# Side-chain replacements in an antibody Fv against a DUF29 protein

The target is a DUF29 domain-containing protein from Cyanophyceae.

Target sequence (residues carry no prefix): MGNEKKFRVASFLQQIIRHALLLQFWTREREYNQSHWESELVNFQDQLNTYLTASLRKYLEQEFDNIYQKAIRYVRKKTKNQVTFPNTCPYSLEELLDPNWLPPYE

Starting Fv (heavy chain H: and light chain L:, each numbered sequentially): VH: EVQLVQSGAEVKKPGSSVKVSCKASGYTFRSDFISWVRQAPGQGLEWMGEINPLSGKIYYAQKFQGRVTITADESTSTAYMELSSLRSEDTAVYYCARLSIFKPPDYYWGQGTLVTVSS VL: NFMLTQPHSVSESPGKTVTISCTRSSGSIRSGIVQWYQQRPGSAPTTVIYRNNERPSGVPDRFSGSIDSSSNSASLTISGLKTEDEADYYCQSSDYLESGEVFGGGTKLTVL

Folding the sequences together gives this model.
Amino acid sequence: MGNEKKFRVASFLQQIIRHALLLQFWTREREYNQSHWESELVNFQDQLNTYLTASLRKYLEQEFDNIYQKAIRYVRKKTKNQVTFPNTCPYSLEELLDPNWLPPYE
Amino acid sequence: EVQLVQSGAEVKKPGSSVKVSCKASGYTFRSDFISWVRQAPGQGLEWMGEINPLSGKIYYAQKFQGRVTITADESTSTAYMELSSLRSEDTAVYYCARLSIFKPPDYYWGQGTLVTVSS
Amino acid sequence: NFMLTQPHSVSESPGKTVTISCTRSSGSIRSGIVQWYQQRPGSAPTTVIYRNNERPSGVPDRFSGSIDSSSNSASLTISGLKTEDEADYYCQSSDYLESGEVFGGGTKLTVL
């Protein structure tokens, strides 16, 4: 079951991307949710870094675009397509893994 | 440019310890794992363990569990590997390497550190 | 835990093509990313193939990597063989269950 670890780190990265996108681009709801989304972002970053190995990091780099496309599909539905999100990920894997990083707020 | 520069060769007696340093430059040190690999004379490559400097998480090969200690110091961008209770079979070149990340110029091995264990 | 088995040595003439195999003992070869390293005598290894089949900048396109599920193996192929290709070659893949890296035993390539 090496696939279980791959799915887990991919799921954590997707959650990190989702929360970063909501924080950066969904300004109306950010006023009510910022603290919660920031704490969830850090929580998923901490969980991801707990499981991460050098080999799983290589896997995330290989799957990066696919993971982003899943995240953007989710946030588009969650915001009922009322928020425009970038078609390609505006963040680097290095930024997304760093618990001290926050996306720029629009 | 990315570089991994290791400490110099050492001659050690059985039962002692050795600590090899690996200074990284040309990239953000905490952004990638540092792995340790050794190679006995005329032999192949053997993975010893790795550290994620971002989280401090360390993984050891089972063979070396209990004898190897891997650490990192972000303030100096330096990783360390300490091997204790040295035996003659530990005579090898010890490498640090970035095995997990790929992009030119991001895939690198240090120059190696020869550790000789003899009475 | 798994092992990666490589031929101990291979030889071939300049201008010809050589293929070095790397067979995984248990679990699928596709479950881990395969990388290949070249090591000349007295030198540290350098990467010639990463992510199964990609070349770092500066590695000639006569180096190629492939994965074969039916034989549960990876291969490094060097075409247009040159004398400077004479080196030891190691494959490497990851053990996600044990959180470690596994190297093949190495293959000595002799040219001529």

Every structure and outcome here comes from computation, and none has been measured.

## Variant 1: L:Ile33Leu

Q: Does moving one methyl branch in CDR-L1, with L:Ile33Leu, matter?

A: Predicted binding is weaker than for the starting design, which remains the reference, our best design so far. Isoleucine rests against target Lys58 and Gln62, while leucine keeps only Gln62. The backbone hydrogen bond from L:Ser31 to Lys6 also disappears. The branched shape of isoleucine seems to fit better here.

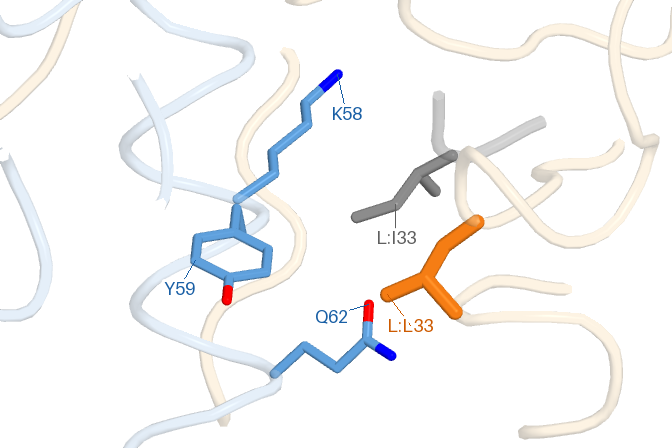
L:Ile33Leu beside Lys58, Tyr59 and Gln62, with the old side chain gray, the new one orange and target residues blue. Each close-up shows one of several predicted models, with close polar atoms joined by dashes; only those that persist from model to model count as bonds in the text.

## Variant 2: L:Leu97Asp

Q: What happens when L:Leu97Asp puts an acid in CDR-L3?

A: The replacement is predicted to improve binding. Leucine lies against target Met1 and Gly2. Aspartate instead hydrogen-bonds to the Gly2 backbone, and the backbone bond to Lys5 survives. Exposed backbone at the target's N-terminus probably suits a polar partner. This variant becomes the reference.

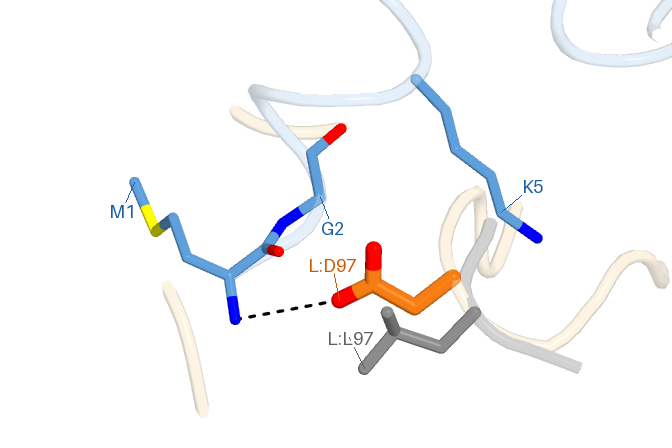
L:Leu97Asp with target Met1, Gly2 and Lys5.

## Variant 3: H:Ser31Lys and H:Phe102Asn

Q: How do H:Ser31Lys in CDR-H1 and H:Phe102Asn in CDR-H3 fare together?

A: The pair is computed to be unfavorable and is dropped. Lysine keeps the backbone bond to target Arg57 but loses serine's contacts with Glu94. Asparagine bonds to Glu94 and still touches Glu61, yet gives up the ring's packing against Arg57. Either loss could be responsible.

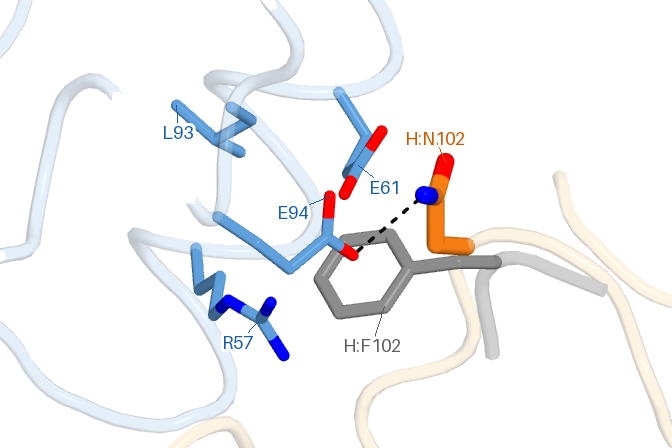
H:Phe102Asn with target Arg57, Glu61 and Glu94.

## Variant 4: H:Leu54Lys and L:Ser31Tyr

Q: What about H:Leu54Lys in CDR-H2 with L:Ser31Tyr in CDR-L1?

A: Together they are expected to hurt, so the reference stands. Leucine's packing against target Pro99 and serine's backbone bond to Lys6 give way to glancing contacts. The salt bridge from H:Arg30 to Asp98 goes too, and new packing around Lys58 and Glu61 apparently cannot compensate.

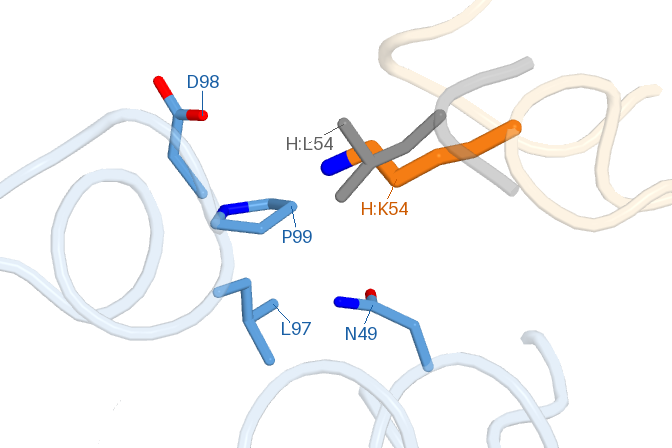
H:Leu54Lys with target Asn49, Leu97, Asp98 and Pro99.

## Variant 5: H:Tyr59Phe and L:Arg51Asp

Q: H:Tyr59Phe removes a CDR-H2 hydroxyl, and L:Arg51Asp reverses a CDR-L2 charge. What follows?

A: Predicted binding is about the same, and neither is kept. Phenylalanine still sits against target Leu52 and Thr53 but cannot bond to the Leu52 backbone. Aspartate trades arginine's faint contact with Glu61 for a hydrogen bond to Gln62. The effects may cancel, or both may be small.

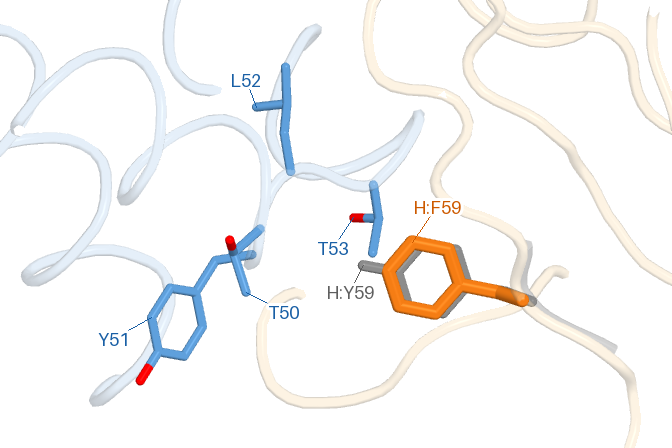
H:Tyr59Phe with target Leu52 and Thr53.

## Variant 6: L:Ile33Leu

Q: How does L:Ile33Leu behave now that L:Asp97 is present?

A: It is again predicted to impair binding, and isoleucine stays. Leucine once more holds target Gln62 and loses Lys58, even though CDR-H3 gains contacts with that lysine. The repeat supports the inference that shape matters here, beyond hydrophobicity.

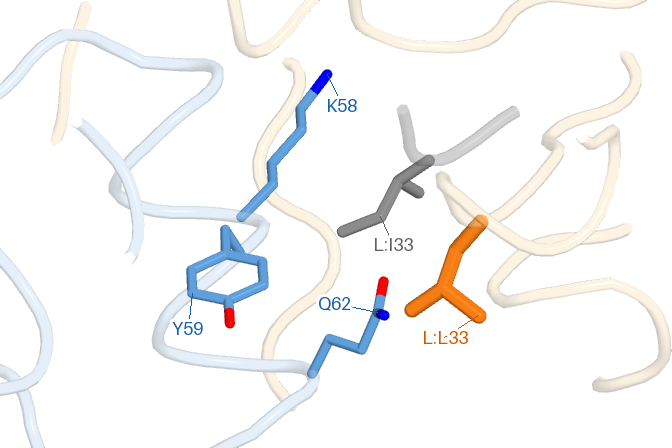
L:Ile33Leu with target Lys58, Tyr59 and Gln62.

## Variant 7: H:Asp32Gln and H:Phe33Ile

Q: What if two CDR-H1 neighbors change, through H:Asp32Gln and H:Phe33Ile?

A: Predicted binding is much weaker, and both are discarded. Neutral glutamine cannot reproduce aspartate's salt bridge to target Arg57. Isoleucine retains Leu52, Thr53 and Ala54 but no longer reaches Arg57. Both loosen the hold on one arginine, a plausible cause, though their shares cannot be separated.

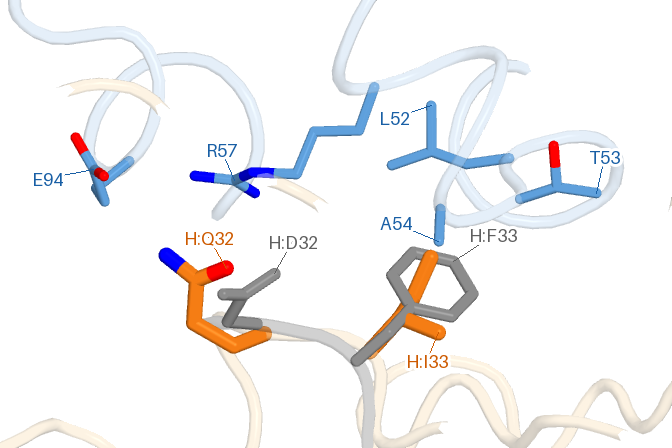
H:Asp32Gln and H:Phe33Ile with target Leu52, Thr53, Ala54, Arg57 and Glu94.

## Variant 8: H:Phe33Thr

Q: What does H:Phe33Thr do by itself?

A: It is computed to be strongly unfavorable, so phenylalanine remains. The ring spans target Leu52, Thr53, Ala54 and Arg57, a surface that small, polar threonine probably cannot cover. The variant cannot be placed reliably on the target, so its contacts are unknown.

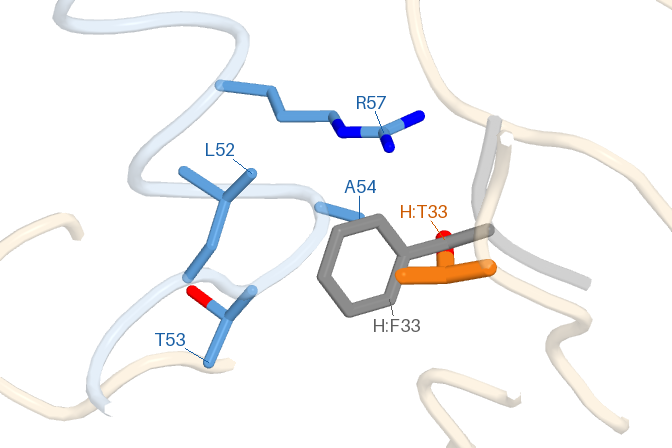
H:Phe33Thr with target Leu52, Thr53, Ala54 and Arg57.

## Variant 9: H:Ser55His

Q: How does CDR-H2 respond to the larger side chain of H:Ser55His?

A: The replacement is expected to hurt greatly and is not retained. Serine only grazes target Asn49, whereas histidine packs against it and bonds to its backbone. H:Ser100 loses its bond to the Ala54 backbone, but the contacts do not readily explain so large a penalty.

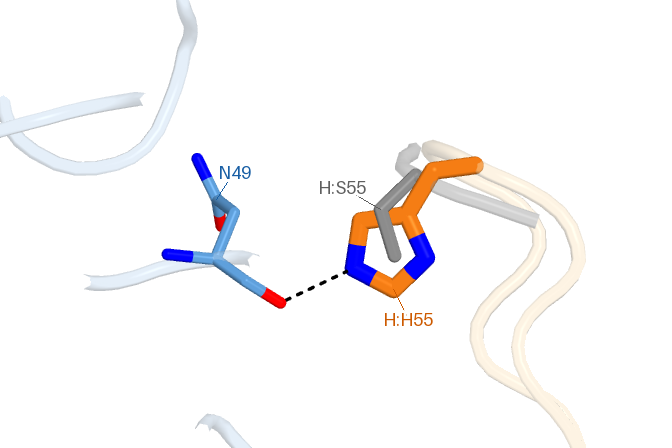
H:Ser55His with target Asn49.

## Variant 10: L:Glu101Tyr

Q: What comes of exchanging a charge for a ring in CDR-L3, with L:Glu101Tyr?

A: Predicted binding is essentially unchanged, and the reference stays. Glutamate's salt bridge to target Lys58 gives way to tyrosine packing against Ala54 and Ser55. Along with some shifts in heavy-chain contacts, this looks like an even trade.

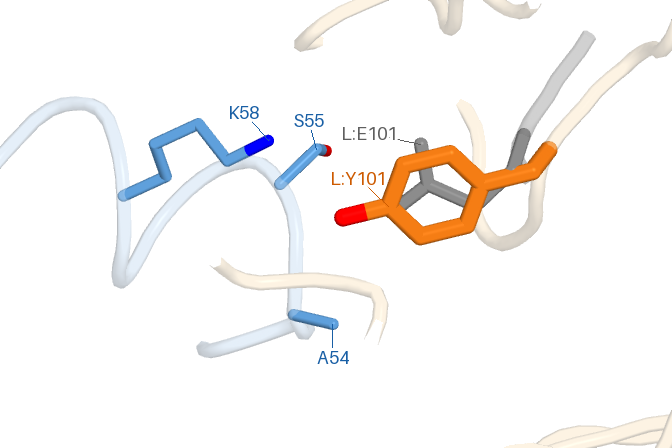
L:Glu101Tyr with target Ala54, Ser55 and Lys58.

## Variant 11: H:Leu99Arg

Q: H:Leu99Arg adds a positive charge to CDR-H3. With what result?

A: It is predicted to impair binding, so leucine stays. Leucine merely brushes target Lys58, while arginine brings a like charge close to it. Repulsion is a likely cause, and H:Phe102 also loses its packing against Arg57 and Glu61.

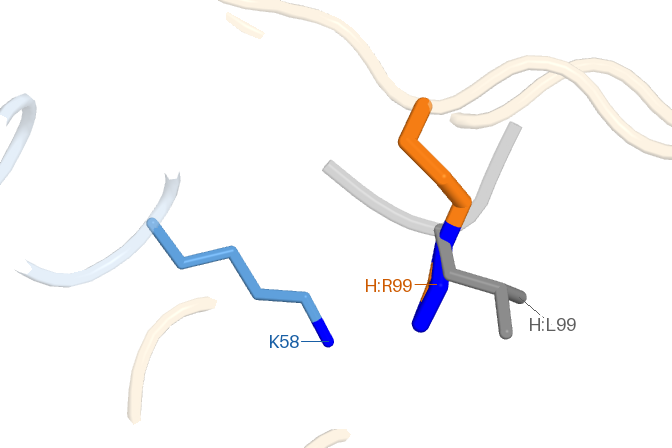
H:Leu99Arg with target Lys58.

## Variant 12: L:Ser94Tyr

Q: What is the effect of L:Ser94Tyr in CDR-L3?

A: Predicted binding is far weaker, and the variant is set aside. Serine makes only light contact with target Ser55 and Lys58. Tyrosine may be too bulky for the space, but without a dependable model of this complex, crowding remains a guess.

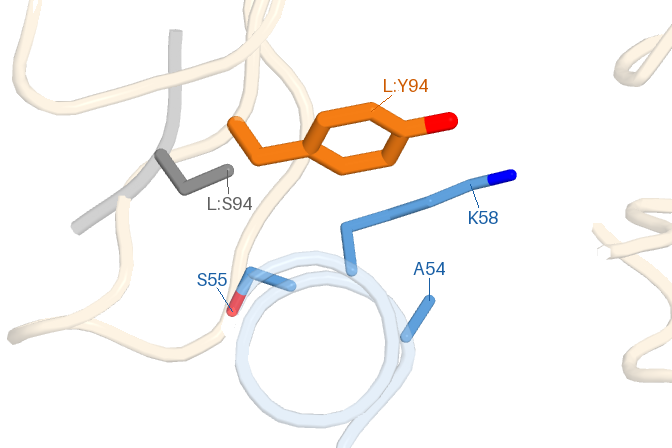
L:Ser94Tyr with target Ala54, Ser55 and Lys58.

## Variant 13: H:Leu54Tyr

Q: How does an aromatic ring fare in CDR-H2, with H:Leu54Tyr?

A: It is computed to be unfavorable and is dropped. Tyrosine keeps leucine's contact with target Pro99, adds Asn49 and hydrogen-bonds to Asp46. However, H:Arg30 loses its salt bridge to Asp98, as in the variant containing H:Lys54, and H:Tyr59 loses its bond to Leu52. Leucine may better preserve the surrounding interactions.

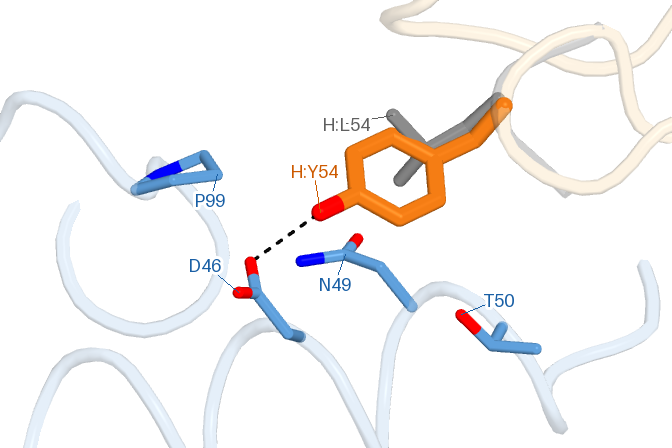
H:Leu54Tyr with target Asp46, Asn49 and Pro99, the old binder overlaid on the new pose.

## Variant 14: H:Ser55Tyr and L:Gln92Asp

Q: What do H:Ser55Tyr in CDR-H2 and L:Gln92Asp in CDR-L3 do together?

A: They are expected to help, and both enter the reference. Where serine grazes target Asn49, tyrosine packs against Asn49 and Pro99 and hydrogen-bonds to Asp46. Glutamine's faint contact with Lys58 disappears, and aspartate finds no lasting partner. In CDR-H3, H:Phe102 releases Arg57 and Glu61, while H:Ile101 meets Arg57 and H:Lys103 forms a salt bridge with Glu94.

Reaching Asp46 and Pro99 might distinguish tyrosine from the earlier histidine, but neither replacement is tested alone, so the credit belongs to the pair.

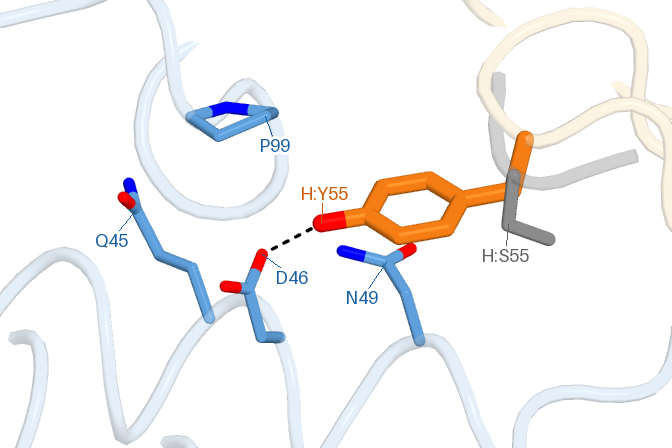
H:Ser55Tyr with target Asp46, Asn49 and Pro99.

## Variant 15: H:Lys103Ser and L:Asp92Gln

Q: Suppose H:Lys103Ser in CDR-H3 accompanies the reversal L:Asp92Gln. What then?

A: The combination is predicted to impair binding severely, so the reference holds. Serine loses lysine's salt bridge to target Glu94, and the restored glutamine only skims Lys58. Contacts from H:Ile101 and L:Arg51 also disappear. The bridge may be important, but the reversal could contribute too.

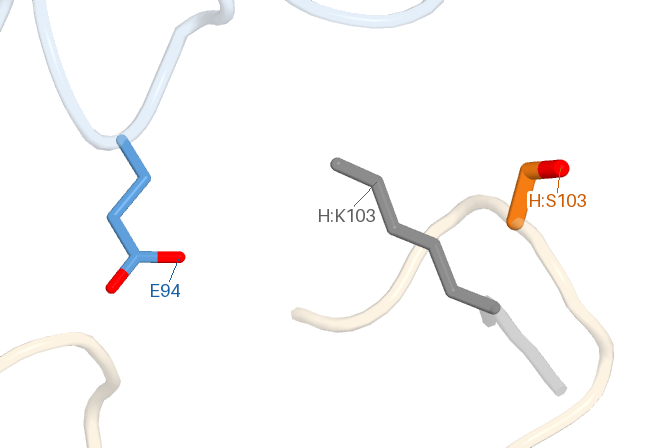
H:Lys103Ser with target Glu94.

## Variant 16: H:Tyr59His

Q: How does the smaller CDR-H2 ring of H:Tyr59His compare?

A: Predicted binding is weaker, and tyrosine stays. Histidine still touches target Thr53 but lacks the bond to the Leu52 backbone, and the bridge from H:Lys103 to Glu94 is lost. Phenylalanine also lacks the Leu52 bond in an earlier, neutral pair, so ring size or hydrophobicity may matter as well.

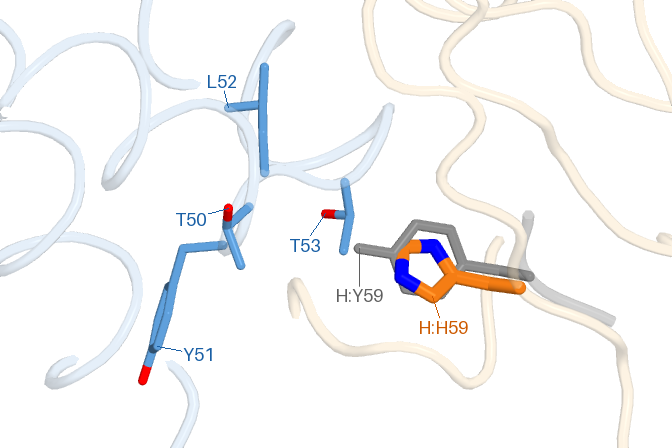
H:Tyr59His with target Leu52 and Thr53.

## Variant 17: H:Ser100Pro

Q: What happens when H:Ser100Pro places proline in CDR-H3?

A: It is expected to hurt substantially and is discarded. Serine lies against target Arg57, whereas proline has no stable contact. The Glu94 salt bridge and some CDR-H2 packing against Asp98 and Pro99 vanish as well. Proline's constrained backbone may reshape the loop and disturb the wider fit.

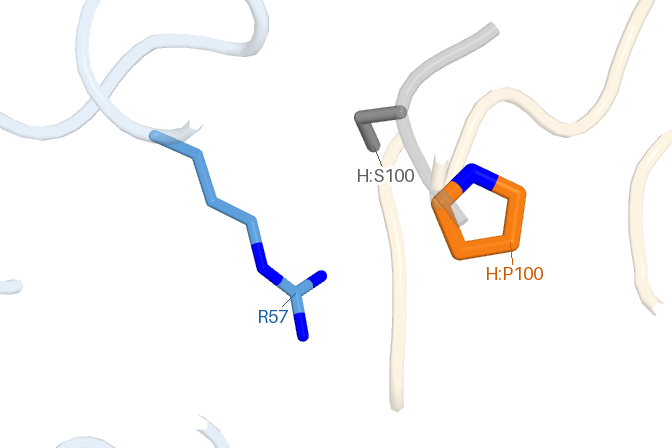
H:Ser100Pro with target Arg57, the old binder overlaid on the new pose.

## Variant 18: H:Phe33Ile and L:Glu98Leu

Q: What results from pairing H:Phe33Ile in CDR-H1 with L:Glu98Leu in CDR-L3?

A: The pair is computed to be highly unfavorable, and neither is kept. Isoleucine holds target Thr53 and Ala54 but loses Leu52 and Arg57. Leucine gives up glutamate's marginal contacts with Thr53 and Ser55. The binder shifts, gaining light-chain salt bridges while losing heavy-chain contacts with Glu94 and Asp98. Losing the ring is a plausible cause, though it is not isolated here.

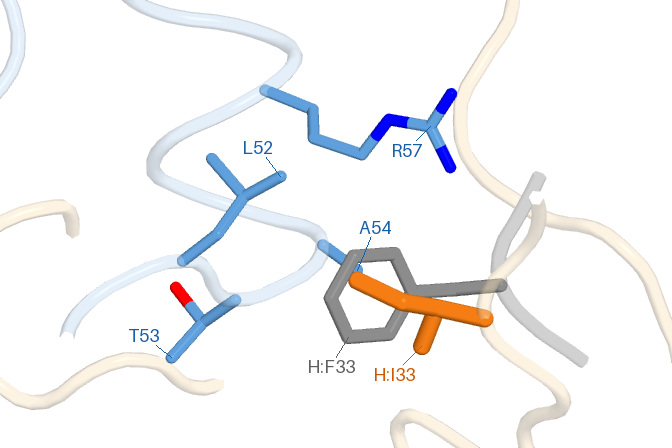
H:Phe33Ile with target Leu52, Thr53, Ala54 and Arg57.

## The final design

The best design is variant 14, which carries H:Ser55Tyr, L:Gln92Asp and L:Leu97Asp. Its predicted binding is much stronger than that of the starting design, and its interface is modelled with moderate confidence.

Final sequence: VH: EVQLVQSGAEVKKPGSSVKVSCKASGYTFRSDFISWVRQAPGQGLEWMGEINPLYGKIYYAQKFQGRVTITADESTSTAYMELSSLRSEDTAVYYCARLSIFKPPDYYWGQGTLVTVSS VL: NFMLTQPHSVSESPGKTVTISCTRSSGSIRSGIVQWYQQRPGSAPTTVIYRNNERPSGVPDRFSGSIDSSSNSASLTISGLKTEDEADYYCDSSDYDESGEVFGGGTKLTVL

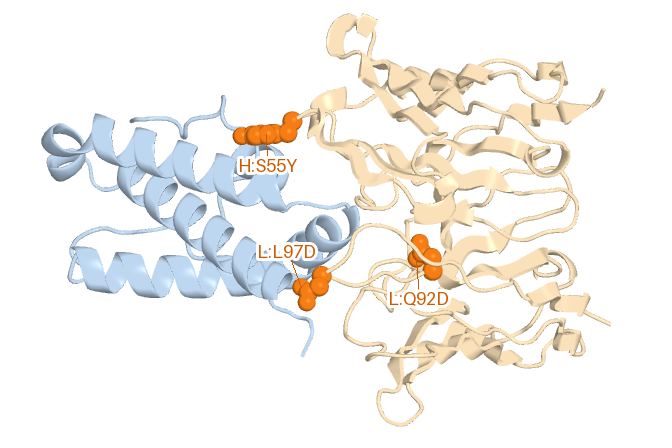
The whole final complex, with the target pale blue, the binder pale orange and side chains that differ from the start as orange spheres.

## What this target wants from a binder

At the center, the predictions favor phenylalanine at H:33, covering target Leu52 through Ala54 and Arg57. Every variant without it has far weaker predicted binding. Around it they favor leucine at H:54 against Asp98 and Pro99, a six-membered aromatic ring at H:59 against Thr53, and isoleucine at L:33 against Lys58 and Gln62.

Among polar contacts, aspartate at L:97, bonding to the target's N-terminal backbone, is the one gain shown in isolation. Tyrosine at H:55, reaching Asp46, is favored together with aspartate at L:92. The final model also pairs H:Arg30 with Asp98, H:Lys103 with Glu94 and L:Glu101 with Lys58, although tyrosine serves about equally well at L:101.

The predictions argue against arginine at H:99 beside Lys58, proline at H:100, tyrosine at L:94 and histidine at H:55 or H:59. They also favor judging each replacement across the whole interface, since a side chain can gain contacts while the design as a whole loses ground.